# Mutating a nanobody against a Coemansia GSKIP domain-containing protein

The starting design was a nanobody (VHH) modelled against a helical face of its target, a GSKIP domain-containing protein from Coemansia.

Starting design: QVQLVESGGGSVQAGGSLRLSCAASGVTSSTFLMGWFRQAPGKQREFVAAIFLLLNSTYYADSVKGRFTITRDNAKNTMYLQMDSLKPEDTAVYYCNADKSVGRFLVDNYWGQGTQVTVSS

Target: MAGFTNGKDVEHEFALELQEHQYGIRSFTTPKVLRGQQHALQVESQLTLLDDVVVQVELDKRGYTMTSTSAAHLATYLNQPFEALTSLLLAISPEFQQAMHKNLQSKLAALARSQGEPSASDPSN

Predicted starting complex, target first:
């Protein structure tokens, strides 16, 4: 039971990362802490990729790890931790890479139109 | 804390070249999008060129393709904009930008103070 005092922080971090990438993911489940384990904090989510491949992704202190996939050709990436969700998605989803390029072009247009204000971590100020 | 300092601006004749530098501190993640933007007096700021650090993918506005080249020196944490075949319409203040958040717009982005480029006919 010890060691889960920050489980909600890890769920929240995973949820934010998924939301930041949802332009390139068909859908994902709400991240949940794995229950009944003696392990350090591990949070899981099931992602459906843009090509309809389904993967299980876990976040823990090693990073983001795909633990199952509906596509045999992705087996080489199973249980390989990635430091960032972006890196995992680029490795397993060419469709994500295409979507990311389009999203970055849109972001660059938005940055050009911003007022050049001092940087803030959250617009909710 | 991210800080960006531009340098390399100046005055040149049309057809000339300049190289801008953006020295970045605090850019510690490969998921940053770094770029150059410019604003001429009385005009809206416009995108010029960008590089996504994770892939080294480059992006250019149509008006500068083939004339401008963006590069990065990983060891110096410095981004460069090589500007060739300069035209009077390239006259503007050039700003460096670093954006930490891929996917969320206008969150955790940082601007330099700008460097003036003036191109005479």
């Amino acid at each position: 039971m010890a060691g889960f005092t920050n489980g909600k922080d890890v769920e929240h971090e995973f949820a934010l990362e998924l939301q930041e990438h949802q332009y390139g993911i068909r859908s994902f489940t709400t991240p949940k802490v794995l229950r009944g384990q003696q392990h350090a904090l591990q949070v899981e989510s099931q992602l459906t990729l843009l090509d309809d491949v389904v993967v299980q992704v876990e976040l823990d202190k090693r990073g983001y790890t795909m633990t199952s996939t509906s596509a045999a050709h992705l087996a080489t990436y199973l249980n390989q931790p990635f430091e960032a969700l972006t890196s995992l998605l680029l490795a397993i989803s060419p469709e994500f890479q295409q979507a990311m390029h389009k999203n970055l072009q849109s972001k660059l247009a938005a940055l050009a139109r911003s007022q050049g204000e001092p940087s803030a971590s959250d617009p909710s100020n | 804390q991210v800080q960006l300092v531009e340098s390399g601006g100046g005055s040149v004749q049309a057809g000339g070249s300049l190289r801008l530098s953006c020295a970045a501190s605090g850019v510690t993640s490969s998921t940053f999008l770094m770029g150059w933007f410019r604003q001429a007096p009385g005009k809206q700021r416009e995108f010029v060129a960008a590089i996504f650090l994770l892939l080294n993918s480059t992006y250019y506005a149509d008006s500068v393709k083939g004339r401008f080249t963006i590069t990065r020196d990983n060891a110096k944490n410095t981004m460069y904009l090589q500007m060739d075949s300069l035209k009077p319409e390239d006259t503007a203040v050039y700003y460096c930008n670093a954006d930490k958040s891929v996917g969320r717009f206008l969150v955790d982005n940082y601007w330099g103070q700008g460097t003036q480029v003036t191109v005479s006919s």

All structures and binding effects were computational predictions, not measurements. Numbering is sequential along each chain and follows no antibody scheme.

The target helix presented Leu104, Leu108 and Leu111 to a hydrophobic binder surface that included Leu33, Phe37, Phe47, Ala50, Phe52, Tyr59 and Trp111. In the binder's CDR2, Tyr59 hydrogen-bonded to target His101, while Leu54 and Leu55 reached target Leu90. CDR3 supplied salt bridges, from Asp99 to target Lys107 and from Arg104 to target Glu20. Framework Arg45 hydrogen-bonded to the target backbone at the helix's end.

## Design 1: L55H and R104F

Together, L55H and R104F sharply lowered predicted affinity relative to the template, meaning the best design so far, here the start. The variant could not be reliably placed on the target. Leu55 had rested against target Leu90, and Arg104 had paired with target Glu20. Added polarity at one site or lost charge at the other may have been responsible.

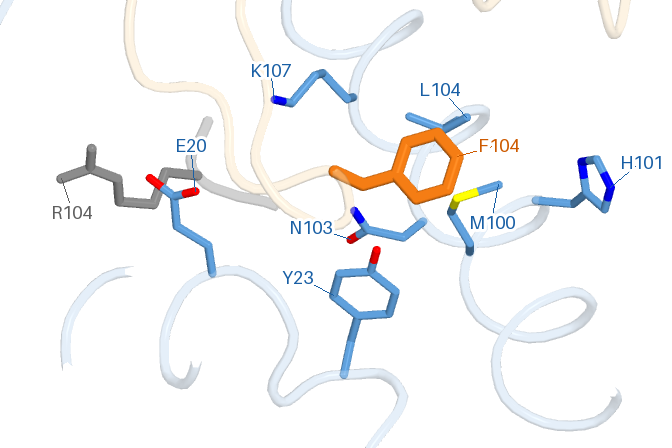
R104F laid onto the earlier pose, with the old side chain gray, the new one orange and target residues, including Glu20 and Lys107, blue. Dashes in these pictures mark polar contacts in a single prediction; the text counts only contacts that most of the models share.

## Design 2: F105L

The F105L variant's predicted affinity seemed about the same as the template's. In CDR3, Phe105 had lain against target Ser106, Lys107 and Ala110, and leucine kept the latter two, suggesting that the aromatic ring was dispensable. The mutation was not kept.

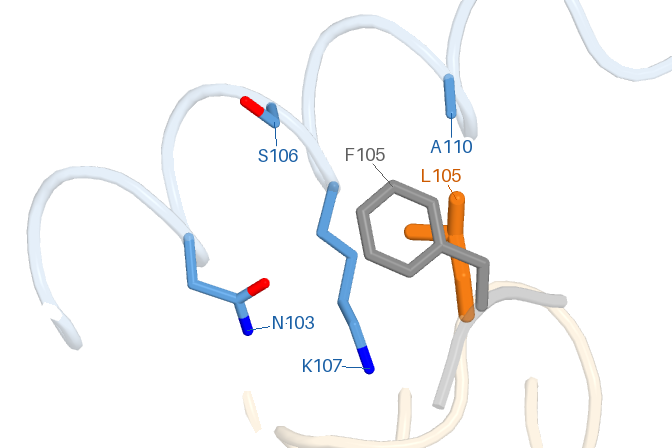
F105L beside target Ser106, Lys107 and Ala110.

## Design 3: L55I

L55I on this target was a predicted improvement. Leucine at this CDR2 position had pressed against target Leu90, whereas isoleucine only grazed Leu90 and Met100. The side chain stayed hydrophobic and branched closer to the backbone, but these lighter contacts did not explain the gain. This design became the template.

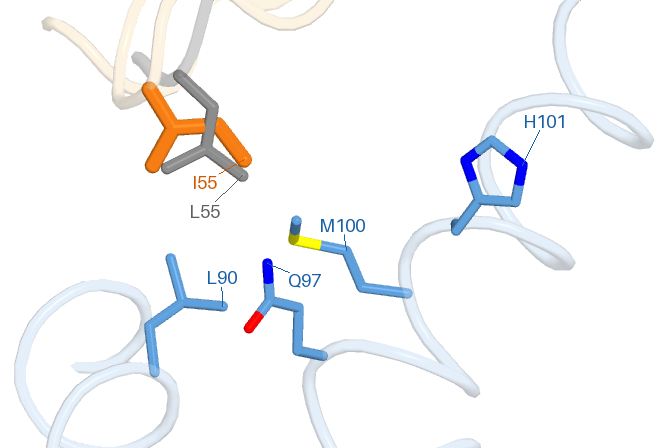
L55I near target Leu90, Gln97, Met100 and His101.

## Design 4: S101T and F105L

With S101T and F105L, the complex was expected to form about as readily, so the template stood. CDR3 Ser101 had hydrogen-bonded to target Glu20 and Lys107, which threonine merely brushed. Binder Leu105 gave up phenylalanine's packing but made a backbone hydrogen bond to Glu20, and binder Arg104 lost its salt bridge. The loop apparently tolerated more than one arrangement.

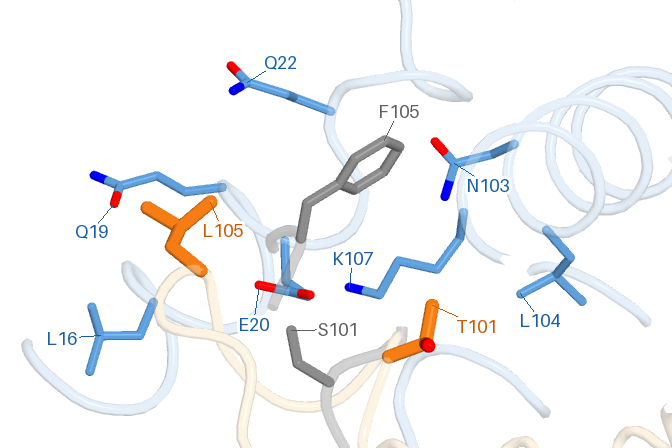
S101T and F105L near target Glu20, Leu104 and Lys107, with the old binder laid onto the new pose.

## Design 5: T31I and G103Y

Computed affinity after T31I and G103Y was greatly reduced. CDR1 Thr31 had skimmed target Ala84 and Thr86, while isoleucine found no lasting partner. CDR3 Gly103 had sat lightly among target Glu20, Tyr23, Asn103 and Lys107, and tyrosine leaned on Glu20 alone. A bulky ring may have suited that space poorly, though neither mutation was isolated.

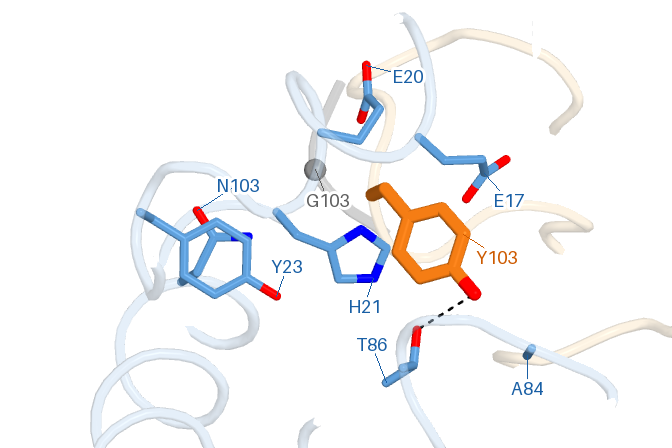
G103Y among target Glu20, His21, Tyr23 and Asn103.

## Design 6: D99I

D99I seemed to diminish predicted affinity severely, and no dependable binding position emerged. In CDR3, Asp99 had formed a salt bridge with target Lys107. Isoleucine cannot balance a lysine's positive charge, so this single mutation suggested that the pair anchored the loop.

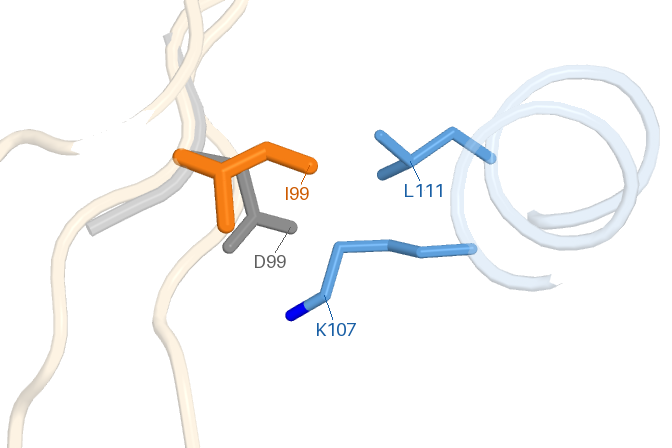
D99I laid onto the earlier pose, beside target Lys107 and Leu111.

## Design 7: L33V and I55T

Relative to the template, L33V with I55T lowered modelled affinity substantially. CDR1 Leu33 had contacted target Leu108, and the shorter valine met Leu104 instead. Binder Thr55 only grazed target Leu90. In CDR3, Val102 gained target Met100, while Asn109 lost target Leu111. Both mutations removed hydrophobic surface, a plausible cost against so leucine-rich a site.

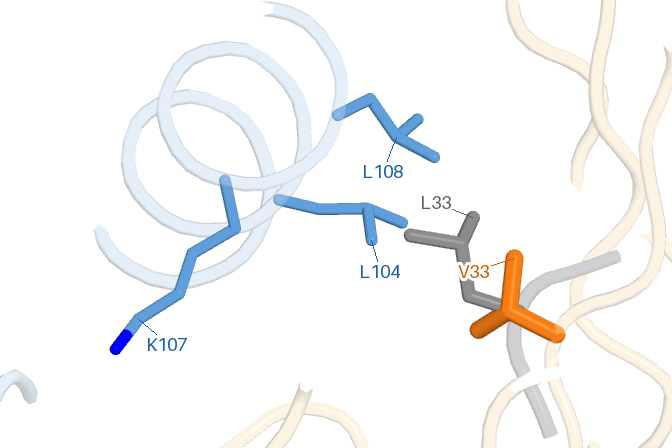
L33V facing target Leu104, Lys107 and Leu108.

## Design 8: L33R and S101T

The variant carrying L33R and S101T appeared to have far lower predicted affinity than the template. Its placement was uncertain, so new contacts could not be read. S101T had been tolerated in design 4, which made L33R the likelier cause: it put a long, charged side chain where leucine had met target Leu108.

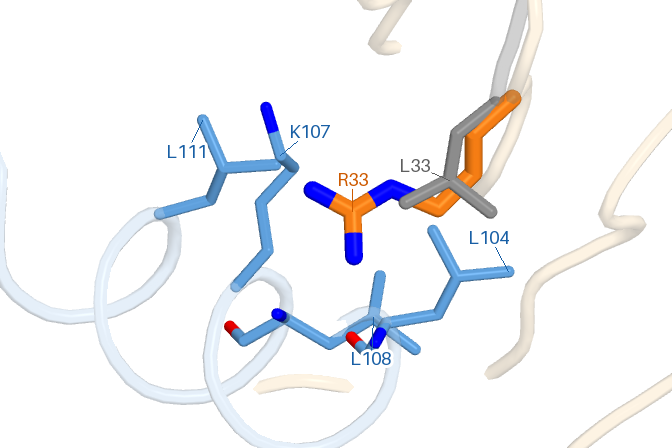
L33R laid onto the earlier pose, near target Leu104, Lys107, Leu108 and Leu111.

## Design 9: L106K

L106K was, by prediction, a probable wash and was not carried forward. CDR3 Leu106 had only brushed target Leu111 in the template, and lysine made no consistent contact. Binder Arg45 and Trp111 lost their contacts with that same leucine, and binder Arg104 lost its salt bridge, all at little apparent cost. Position 106 looked peripheral.

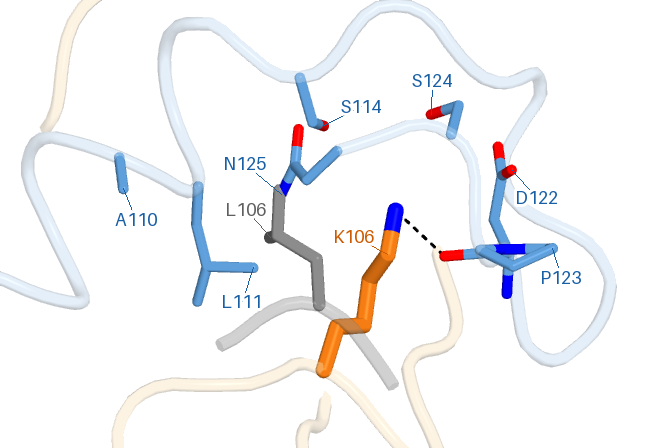
L106K near target Ala110, Leu111 and Ser114.

## Design 10: G103F

Once the binder carried G103F, its complex was expected to form less readily. Phenylalanine reached target Thr86, replacing glycine's light contacts around target Glu20 and Lys107. Binder Arg104 let go of Glu20, and binder Arg45 lost its bond to the target's Leu111 backbone. Similar losses had been harmless in design 9, so added bulk or reduced loop flexibility seemed the better explanation.

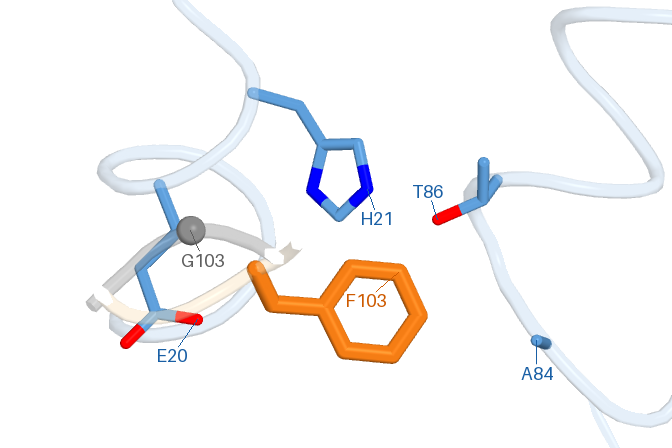
G103F near target Glu20, His21, Ala84 and Thr86, with the old binder laid onto the new pose.

## Design 11: D99E and G103R

Predicted affinity after D99E and G103R was much reduced, with no convincing bound arrangement. Glutamate kept the charge of binder Asp99, but its extra length may have misaligned the pairing with target Lys107. Arginine meanwhile filled another small glycine site with bulk, as phenylalanine had. Either mutation could have caused the drop.

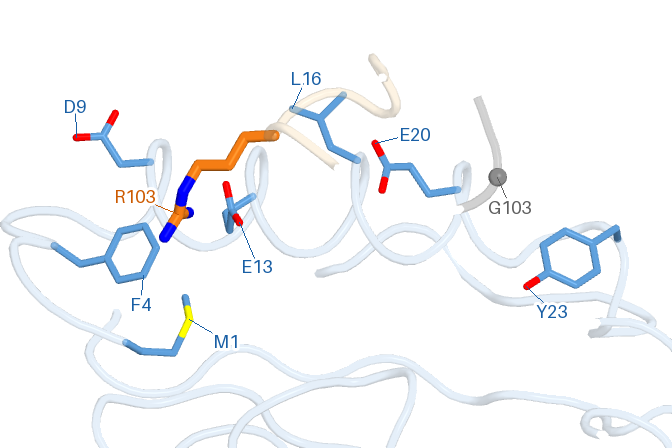
G103R laid onto the earlier pose, near target Glu13, Leu16, Glu20 and Tyr23.

## Design 12: S57Q and V107T

S57Q with V107T seemed to enhance computed affinity. CDR2 Ser57 had lacked a stable partner, whereas the longer glutamine lay against target His101. Binder position 107, in CDR3, held no lasting contact before or after. Elsewhere, binder Val102 gained target His21 and a backbone hydrogen bond to Tyr23, binder Arg45 bonded to target Gly116, and binder Arg104 left target Glu20. Glutamine's reach offered one explanation, but threonine could have reshaped CDR3. Both mutations entered the template.

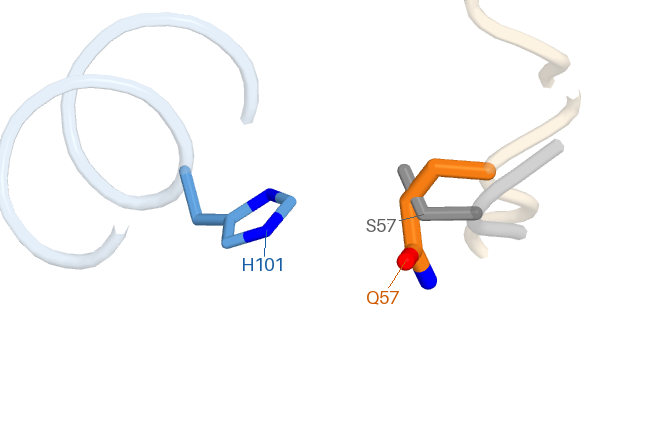
S57Q beside target His101.

## Design 13: S101L and G103W

Against the new template, S101L with G103W lowered predicted affinity steeply. Binder Leu101 lay against target Leu104 and Lys107 but lacked serine's hydrogen bonds. The backbone of binder Gly103 had bonded to target Glu20, Asn103 and Lys107; tryptophan kept only the Glu20 bond while spreading over target Leu16 and Gln19. The binder shifted, and its Val102 lost the newly gained contacts. Extra packing apparently could not replace the loop's polar fit.

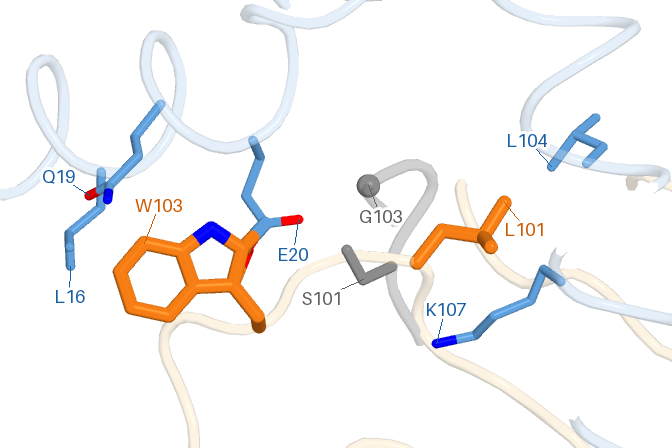
S101L and G103W near target Leu16, Glu20, Leu104 and Lys107, with the old binder laid onto the new pose.

## Design 14: L54F and Y59N

Modelled affinity for the L54F and Y59N variant seemed far lower, and its position on the target was unresolved. In CDR2, Leu54 had touched target Thr86, while Tyr59 had hydrogen-bonded to target His101 and covered Leu104, Gln105 and Leu108. Asparagine was probably too short to do both jobs, although crowding by the new phenylalanine was also possible.

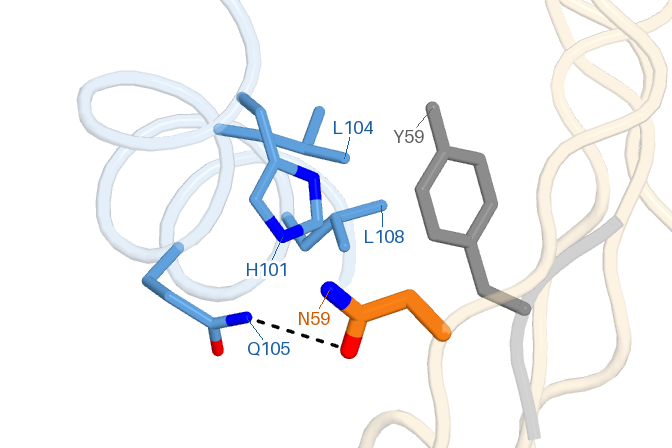
Y59N with target His101, Leu104, Gln105 and Leu108.

## Design 15: F52L and T107G

F52L with T107G was a predicted impairment. CDR2 Phe52 had spanned target Thr86, Met100 and Leu104, but leucine reached only Met100. Binder position 107 still had no regular partner, and contacts from other binder residues to target Gln105, His21 and Glu20 were lost. The smaller hydrophobic surface may have mattered, as may a CDR3 loosened by glycine.

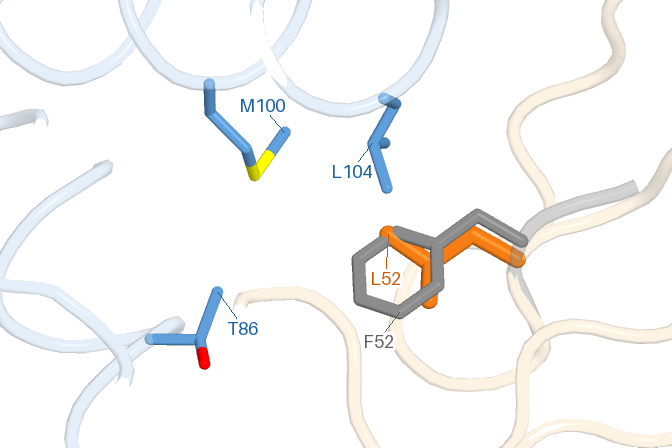
F52L facing target Thr86, Met100 and Leu104.

## Design 16: S101G and F105G

With S101G and F105G, the complex was predicted to form more readily. Binder Gly101 lost serine's hydrogen bond to target Glu20 but kept the backbone bond to Lys107. Binder Gly105 only skimmed that lysine, to which the phenylalanine's backbone had bonded. Binder Asp99 gained packing against target Leu111, while its Arg45 and Gly103 each lost a hydrogen bond. The contacts did not account for the improvement; perhaps the glycines eased strain in CDR3. Both were carried forward.

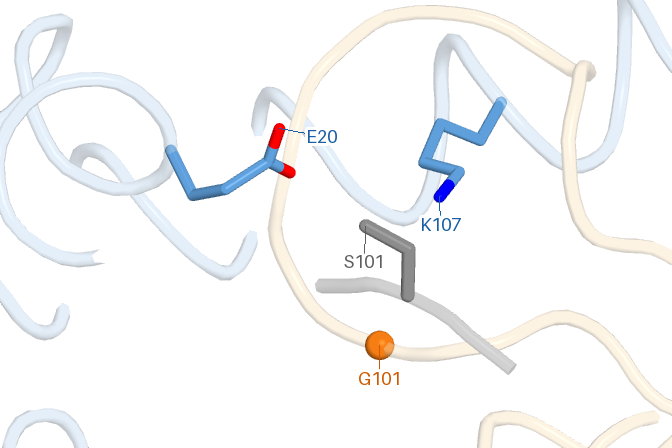
S101G near target Glu20 and Lys107.

## Design 17: A50Y and F52A

Expected affinity after A50Y and F52A was drastically reduced, and no trustworthy complex emerged. In CDR2, Ala50 had fitted against target Leu108, and Phe52 had covered target Met100 and Leu104. Exchanging small and large side chains plausibly crowded the first site and hollowed out the second. The template was retained.

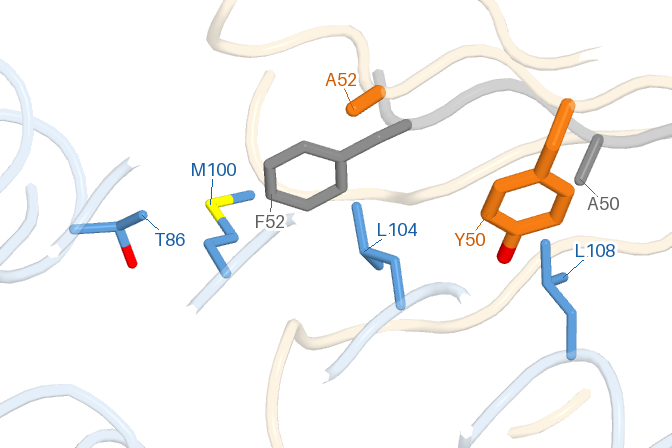
A50Y and F52A with target Thr86, Met100, Leu104 and Leu108.

## L55I, S57Q, S101G, F105G and V107T together

Design 16 was the best overall. Its accumulated mutations gave a well-defined modelled interface and far better predicted binding than the start.

Final design: QVQLVESGGGSVQAGGSLRLSCAASGVTSSTFLMGWFRQAPGKQREFVAAIFLLINQTYYADSVKGRFTITRDNAKNTMYLQMDSLKPEDTAVYYCNADKGVGRGLTDNYWGQGTQVTVSS

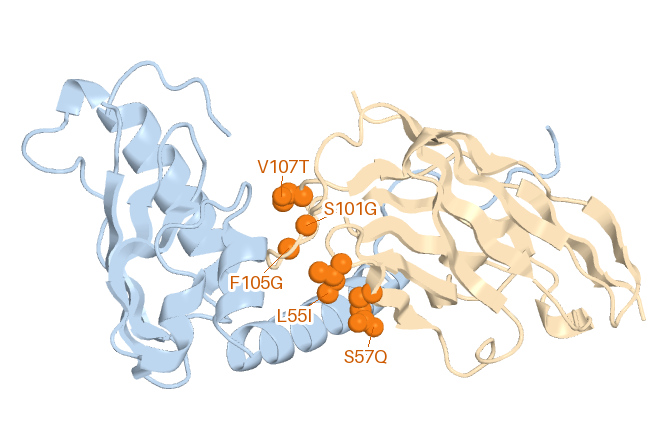
The whole final complex, with the target pale blue, the binder pale orange and side chains that differ from the start as orange spheres.

## What this target wanted from a binder

The predictions favored a hydrophobic cradle for target Leu104, Leu108 and Leu111: binder Leu33, a small Ala50, and aromatic rings at 52 and 59. Designs that shrank or charged Leu33, enlarged Ala50 or removed those rings all fared worse, though each carried a second mutation. Framework Phe37, Phe47, Trp111 and the hydrogen-bonding Arg45 completed this surface but were never varied.

Around that core, the models favored binder Asp99 opposite target Lys107, isoleucine at binder position 55, and binder Gln57 beside target His101, tested only together with V107T. The salt bridge to target Glu20 appeared expendable, and binder position 106 tolerated a positive charge.

In the middle of CDR3, the predictions favored small residues and backbone hydrogen bonds to target Lys107, with glycine at 103 and, as a pair, at 101 and 105. The clearest things to avoid were a hydrophobic replacement for binder Asp99 and a bulky side chain in place of binder Gly103.